# Substitutions in a nanobody modelled against a Bacteroidota adhesin domain

The starting design is a 125-residue nanobody (VHH), modelled against an adhesin domain-containing protein from Bacteroidota.

Target: MNILQIKSGKIEIRKDNGSLVRTIGNGDAVSADFNSDQSLVAITTVKGKVEIRKENGSLVRTIGNGDATNARWHGSDIAITTTKGKTELRKENDSLIRTL

Starting design: QVQLVESGGGSVQAGGSLRLSCAASGSISSLFAVGWFRQAPGKEREGVAALLVEFDYAYYANSVKGRFTVSLDNAKNTVYLQMNSLKPEDTALYYCAAVKSLRFGYLAPSSYDYWGQGTQVTVSA

Numbering runs sequentially along each chain and follows no antibody scheme. All structures and effects on binding here are computed, not measured.

The binder sits on the target through two loops. In CDR2, F55 rests against target G9, V30 and V46, and Y57 against target V46 and K47. Y59 hydrogen-bonds to the backbone of target V46 and leans on target T83.

In CDR3, F104 covers target S31, T69, N70 and T81. The backbone of G105 hydrogen-bonds to target T69, which Y106 also touches. Y106 and L107 form backbone-to-backbone hydrogen bonds with target T83, and L107 lies against that residue.

Each variant is compared with its parent, the best design so far. Substitutions are always in the binder.

## 1. E54R+L102K

Does E54R+L102K compromise predicted binding?

Result: Yes, severely. In the parent, E54 in CDR2 only grazes target S8, and L102 in CDR3 grazes target V30. The variant cannot be placed reliably on the target. Added positive charge may suit this largely uncharged patch poorly, though either substitution could be responsible.

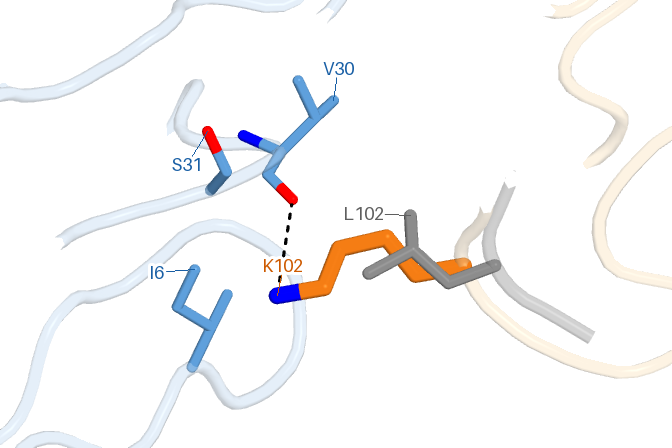
L102K beside target I6, V30 and S31, with the old side chain gray, the new one orange and target residues blue. Dashes in these pictures mark polar contacts in a single prediction; the discussion ignores those that don't recur across predictions.

## 2. F104D+Y106K

Does F104D+Y106K reduce predicted affinity?

Result: Yes, greatly. Both CDR3 rings lie against target T69 in the parent, and F104 also reaches target S31, N70 and T81. With charged side chains in their place, no dependable binding pose emerges. Burying charges against neutral residues is probably costly.

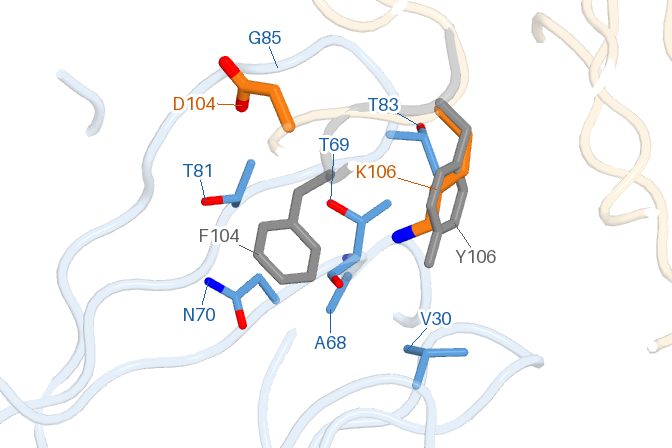
F104D+Y106K laid onto the parent's pose, near target T69, N70, T81 and T83.

## 3. F104P

How does F104P fare against the parent?

Result: It is predicted to fare far better. P104 keeps the contacts with target T69, N70 and T81 but gives up target S31, while binder L102 settles against target V30. Proline's compact ring may fit this threonine-rich surface while stiffening CDR3 beside its backbone hydrogen bonds. F104P is carried forward.

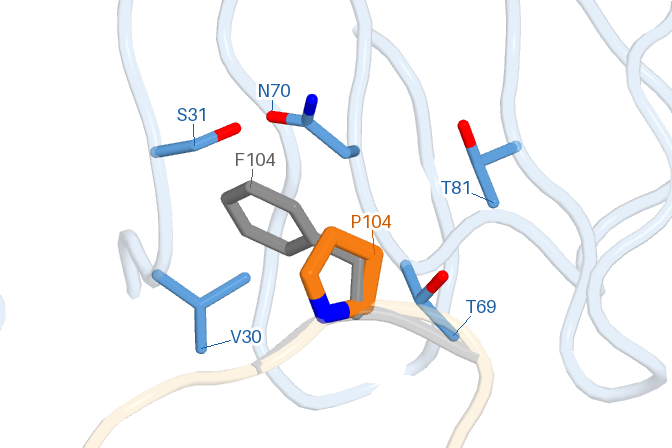
F104P with target V30, S31, T69, N70 and T81.

## 4. S30N+S101N+S111T

Up, down or flat: predicted binding after S30N+S101N+S111T?

Result: Up. Binder position 30 in CDR1 and positions 101 and 111 in CDR3 make no lasting target contact before or after, so contacts do not explain the gain. These mild polar changes may influence loop shape. All three are carried forward, with none singled out.

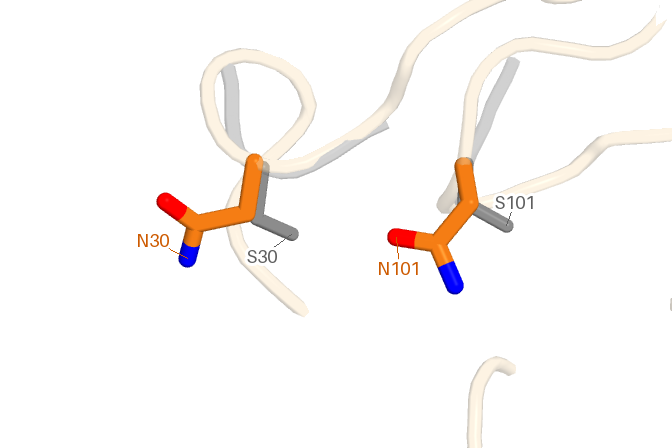
S30N and S101N, with no target residue close enough to be drawn.

## 5. Y59F+G105E

Is modelled binding weakened by Y59F+G105E?

Result: Yes, drastically, and the pose becomes uncertain. In this parent, Y59 hydrogen-bonds to the backbone of target V46 and G48, using a hydroxyl that phenylalanine lacks. Glutamate adds bulk and charge where the G105 backbone meets target T69. Either change could disrupt the fit.

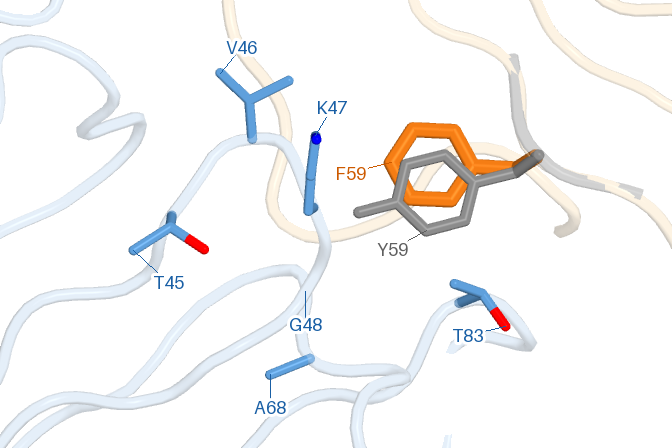
Y59F laid onto the parent's pose, near target V46, G48 and T83.

## 6. P104Y+G105N

Does P104Y+G105N lower the expected affinity?

Result: Yes, by a wide margin. The parent holds P104 against target T69, N70 and T81, with G105 bonded to target T69, whereas the variant has no trustworthy placement. Proline restricts the backbone and glycine permits unusual angles, so replacing both may undo a particular turn.

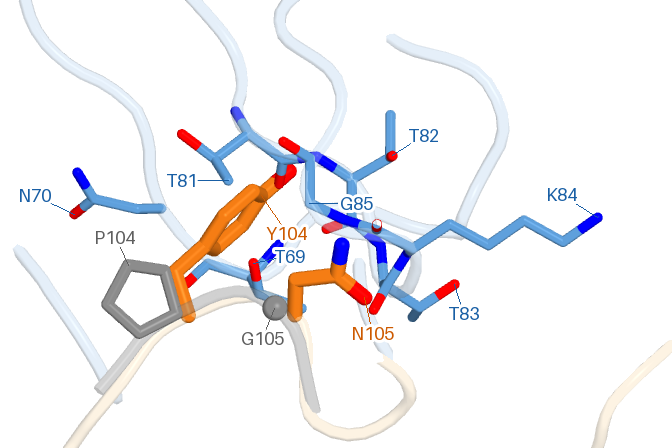
P104Y+G105N laid onto the parent's pose, near target T69, N70 and T81.

## 7. Y59F+G105K+L107Q

How does Y59F+G105K+L107Q compare with the parent?

Result: It is predicted to do far worse, and its pose is unresolved. It removes the Y59 hydroxyl, puts a long charged side chain where G105 meets target T69, and makes the residue against target T83 polar. Variant 5 also pairs Y59F with a charge at 105, so these effects remain entangled.

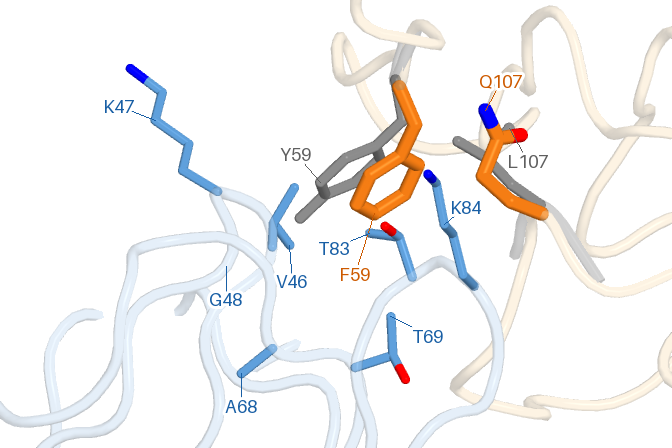
Y59F and L107Q laid onto the parent's pose, near target V46, G48 and T83.

## 8. P104V+L107P

Which way does computed binding move after P104V+L107P?

Result: Sharply down, with no reliable pose. Valine lacks the ring that P104 sets against target T69, N70 and T81. Proline at 107 has no amide hydrogen and constrains the chain, which could upset the backbone pairing with target T83. Neither effect is isolated.

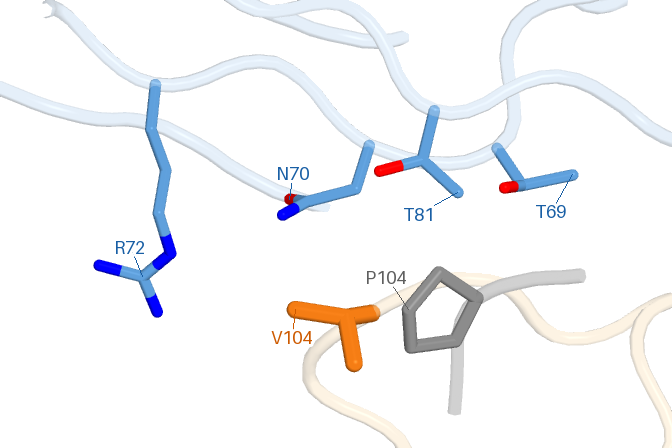
P104V with target T69, N70, R72 and T81.

## 9. Y57R+L102R

Does Y57R+L102R compromise modelled binding?

Result: Yes, heavily. In the parent, Y57 lies along target V46 and K47, and L102 touches target V30. The variant finds no convincing placement. One arginine may be repelled by target K47, and the other may be a poor partner for a nonpolar valine.

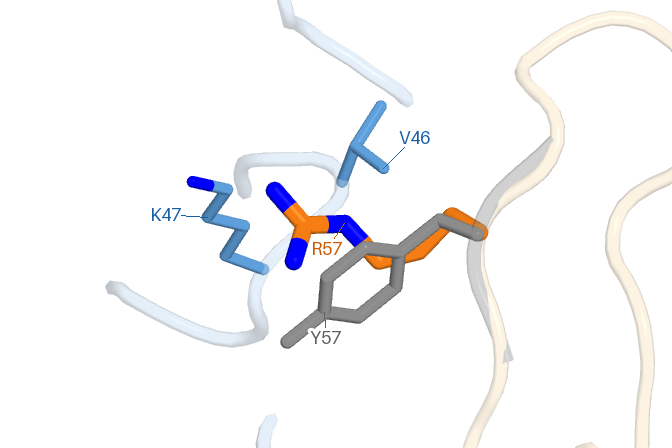
Y57R laid onto the parent's pose, beside target V46 and K47.

## 10. F32W+A33L

Does F32W+A33L reduce predicted affinity?

Result: No, it raises it. Neither CDR1 position holds a steady target contact in the parent. The larger W32 reaches target V30, while binder L102 loses its contact there and L33 makes none. Tryptophan may cover the valine better, but L33 could also help by shaping the loop. Both are carried forward.

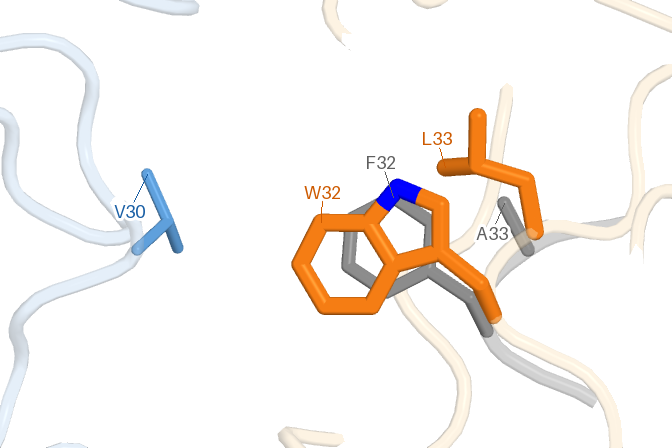
F32W+A33L with target V30.

## 11. P104Y+L107T

How does P104Y+L107T fare against the parent?

Result: Its predicted binding is much poorer, and its position is uncertain. Tyrosine replaces the compact proline over target T69, N70 and T81, reversing the kind of change made in variant 3. Threonine offers less nonpolar surface than L107 does to target T83. Both may contribute.

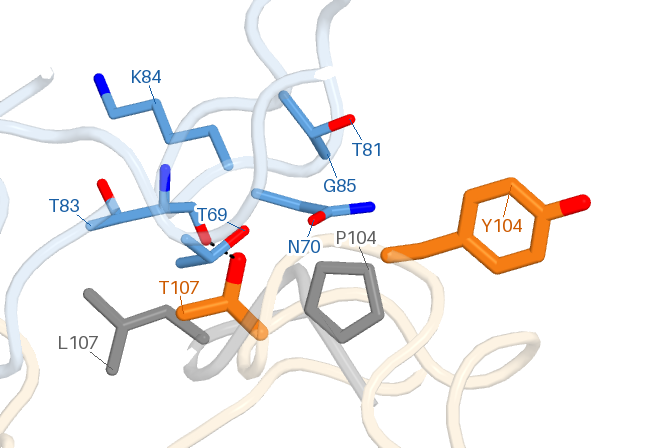
P104Y+L107T with target T69, N70, T81 and T83.

## 12. E54N+Y57W+Y59W

Up, down or flat: expected binding after E54N+Y57W+Y59W?

Result: Far down, with no credible pose. E54 only brushes target S8, so the tyrosines are the likelier explanation. Tryptophan may crowd the Y57 site by target V46 and K47, and it cannot reproduce the geometry of Y59's hydroxyl bonds to target V46 and G48.

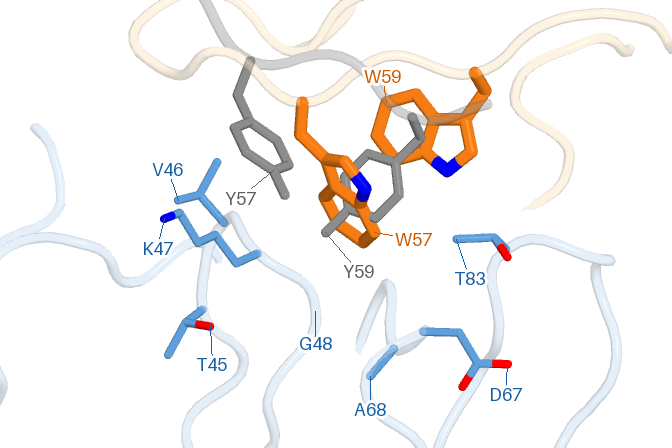
Y57W and Y59W with target V46, K47, G48 and T83.

## 13. Y106F

Does Y106F weaken predicted binding?

Result: Yes, greatly. F106 still touches target T69 and keeps the backbone bond with target T83. Elsewhere, binder L52 gains contact with target V46, but Y59 loses its bond to target G48 and its contact with target T83. The Y106 hydroxyl may help organize the interface indirectly, since it is the only group removed.

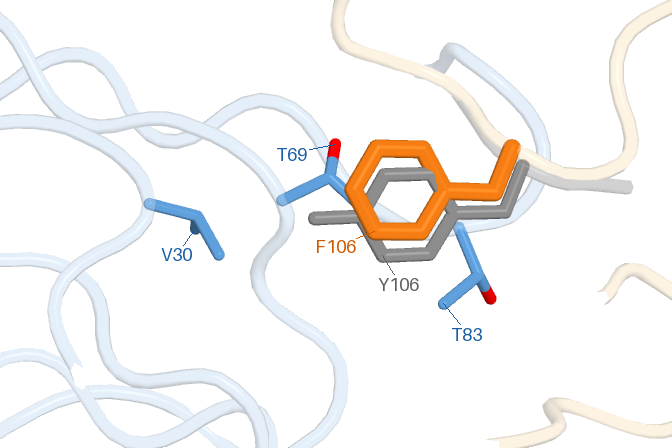
Y106F with target V30, T69 and T83.

## 14. Y106H

Does Y106H lower the computed affinity?

Result: Yes, substantially. H106 keeps the same contacts with target T69 and T83, and binder F55 gains one with target V30, so the contacts do not explain the drop. Together with Y106F, this suggests that the position needs both tyrosine's full ring and its hydroxyl.

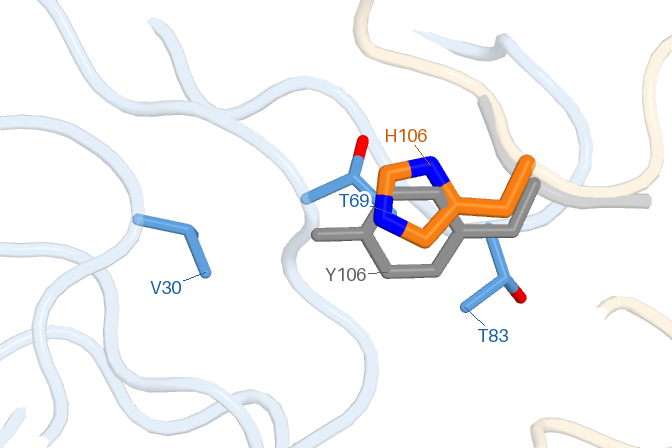
Y106H with target V30, T69 and T83.

## 15. L107F

How does L107F compare with the parent?

Result: It is predicted to fare about equally. F107 preserves the backbone bond and the contact with target T83. At target V30, binder F55 and L102 come into contact as W32 leaves. Position 107 appears to accept either large nonpolar side chain. With no clear gain, the parent keeps leucine.

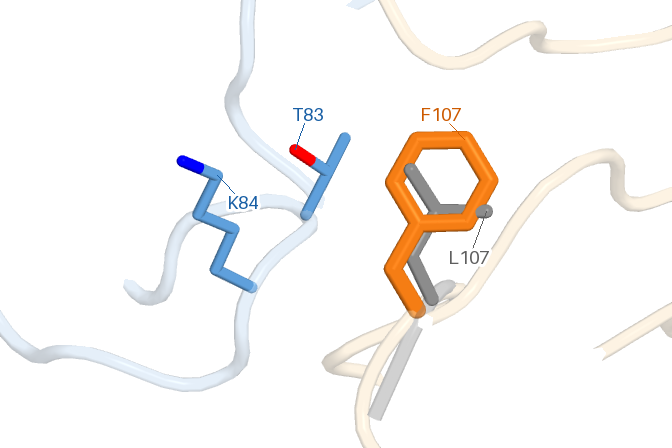
L107F with target T83 and K84.

## 16. Y57D+G105S+Y106K

Where does modelled binding go after Y57D+G105S+Y106K?

Result: Steeply down, and the pose is indeterminate. Aspartate might attract target K47, but it removes the ring that lies against target V46. Serine adds a side chain where G105 bonds to target T69, and lysine replaces a tyrosine already sensitive to milder changes. Their shares cannot be separated.

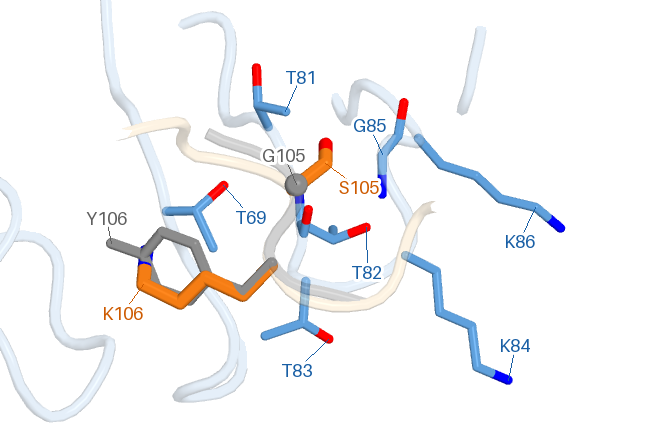
G105S and Y106K laid onto the parent's pose, near target T69, T81 and T83.

## 17. L52A+F55I+Y59T

Does L52A+F55I+Y59T compromise predicted binding?

Result: Yes, severely, leaving no dependable pose. In the parent, L52 skims target V30 and V46, F55 rests on target G9 and V46, and Y59 bonds to the backbone of target V46 and G48. All three CDR2 side chains shrink, which probably leaves target V46 poorly covered and those bonds out of reach.

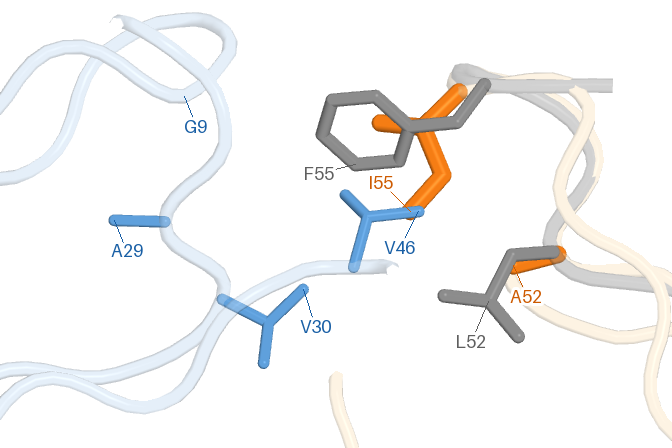
L52A and F55I with target G9, A29, V30 and V46.

## What this target wants from a binder

The best design is variant 10, which carries S30N+F32W+A33L+S101N+F104P+S111T. It is predicted to bind far better than the starting design, and its interface is modelled with confidence.

Final design: QVQLVESGGGSVQAGGSLRLSCAASGSISNLWLVGWFRQAPGKEREGVAALLVEFDYAYYANSVKGRFTVSLDNAKNTVYLQMNSLKPEDTALYYCAAVKNLRPGYLAPSTYDYWGQGTQVTVSA

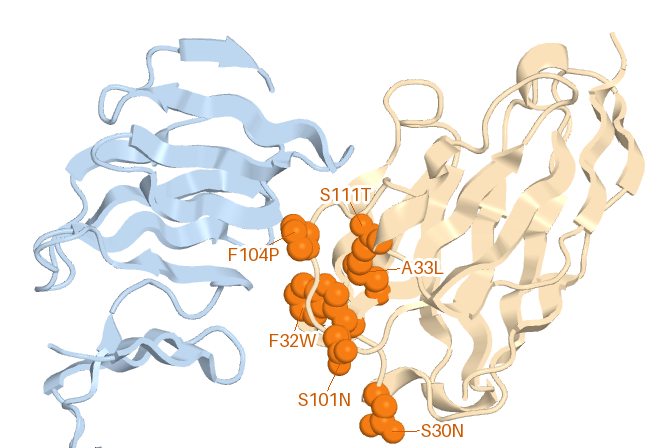
The final complex, with the target pale blue, the binder pale orange and side chains that differ from the start as orange spheres.

The predictions favor a CDR3 that fits closely against target T69, N70, T81 and T83 through its backbone as well as its side chains. Proline at binder position 104 gives the clearest single gain. Position 106 favors tyrosine over both phenylalanine and histidine, while 107 accepts leucine or phenylalanine. Glycine at 105 looks worth keeping, although it is only ever replaced alongside other residues.

Around target V46, the predictions favor keeping the CDR2 aromatics: F55 toward target G9, Y57 along target K47, and Y59 with its hydroxyl bonded to the target backbone. This evidence also comes only from combined substitutions. Target V30 appears to suit nonpolar cover, supplied in the final design by binder W32, introduced together with L33.

The predictions argue against adding charge at this interface, shrinking the CDR2 side chains together, or disturbing the backbone pairing with target T83. Even a conservative substitution that preserves its own contacts can be costly in the models, as position 106 shows.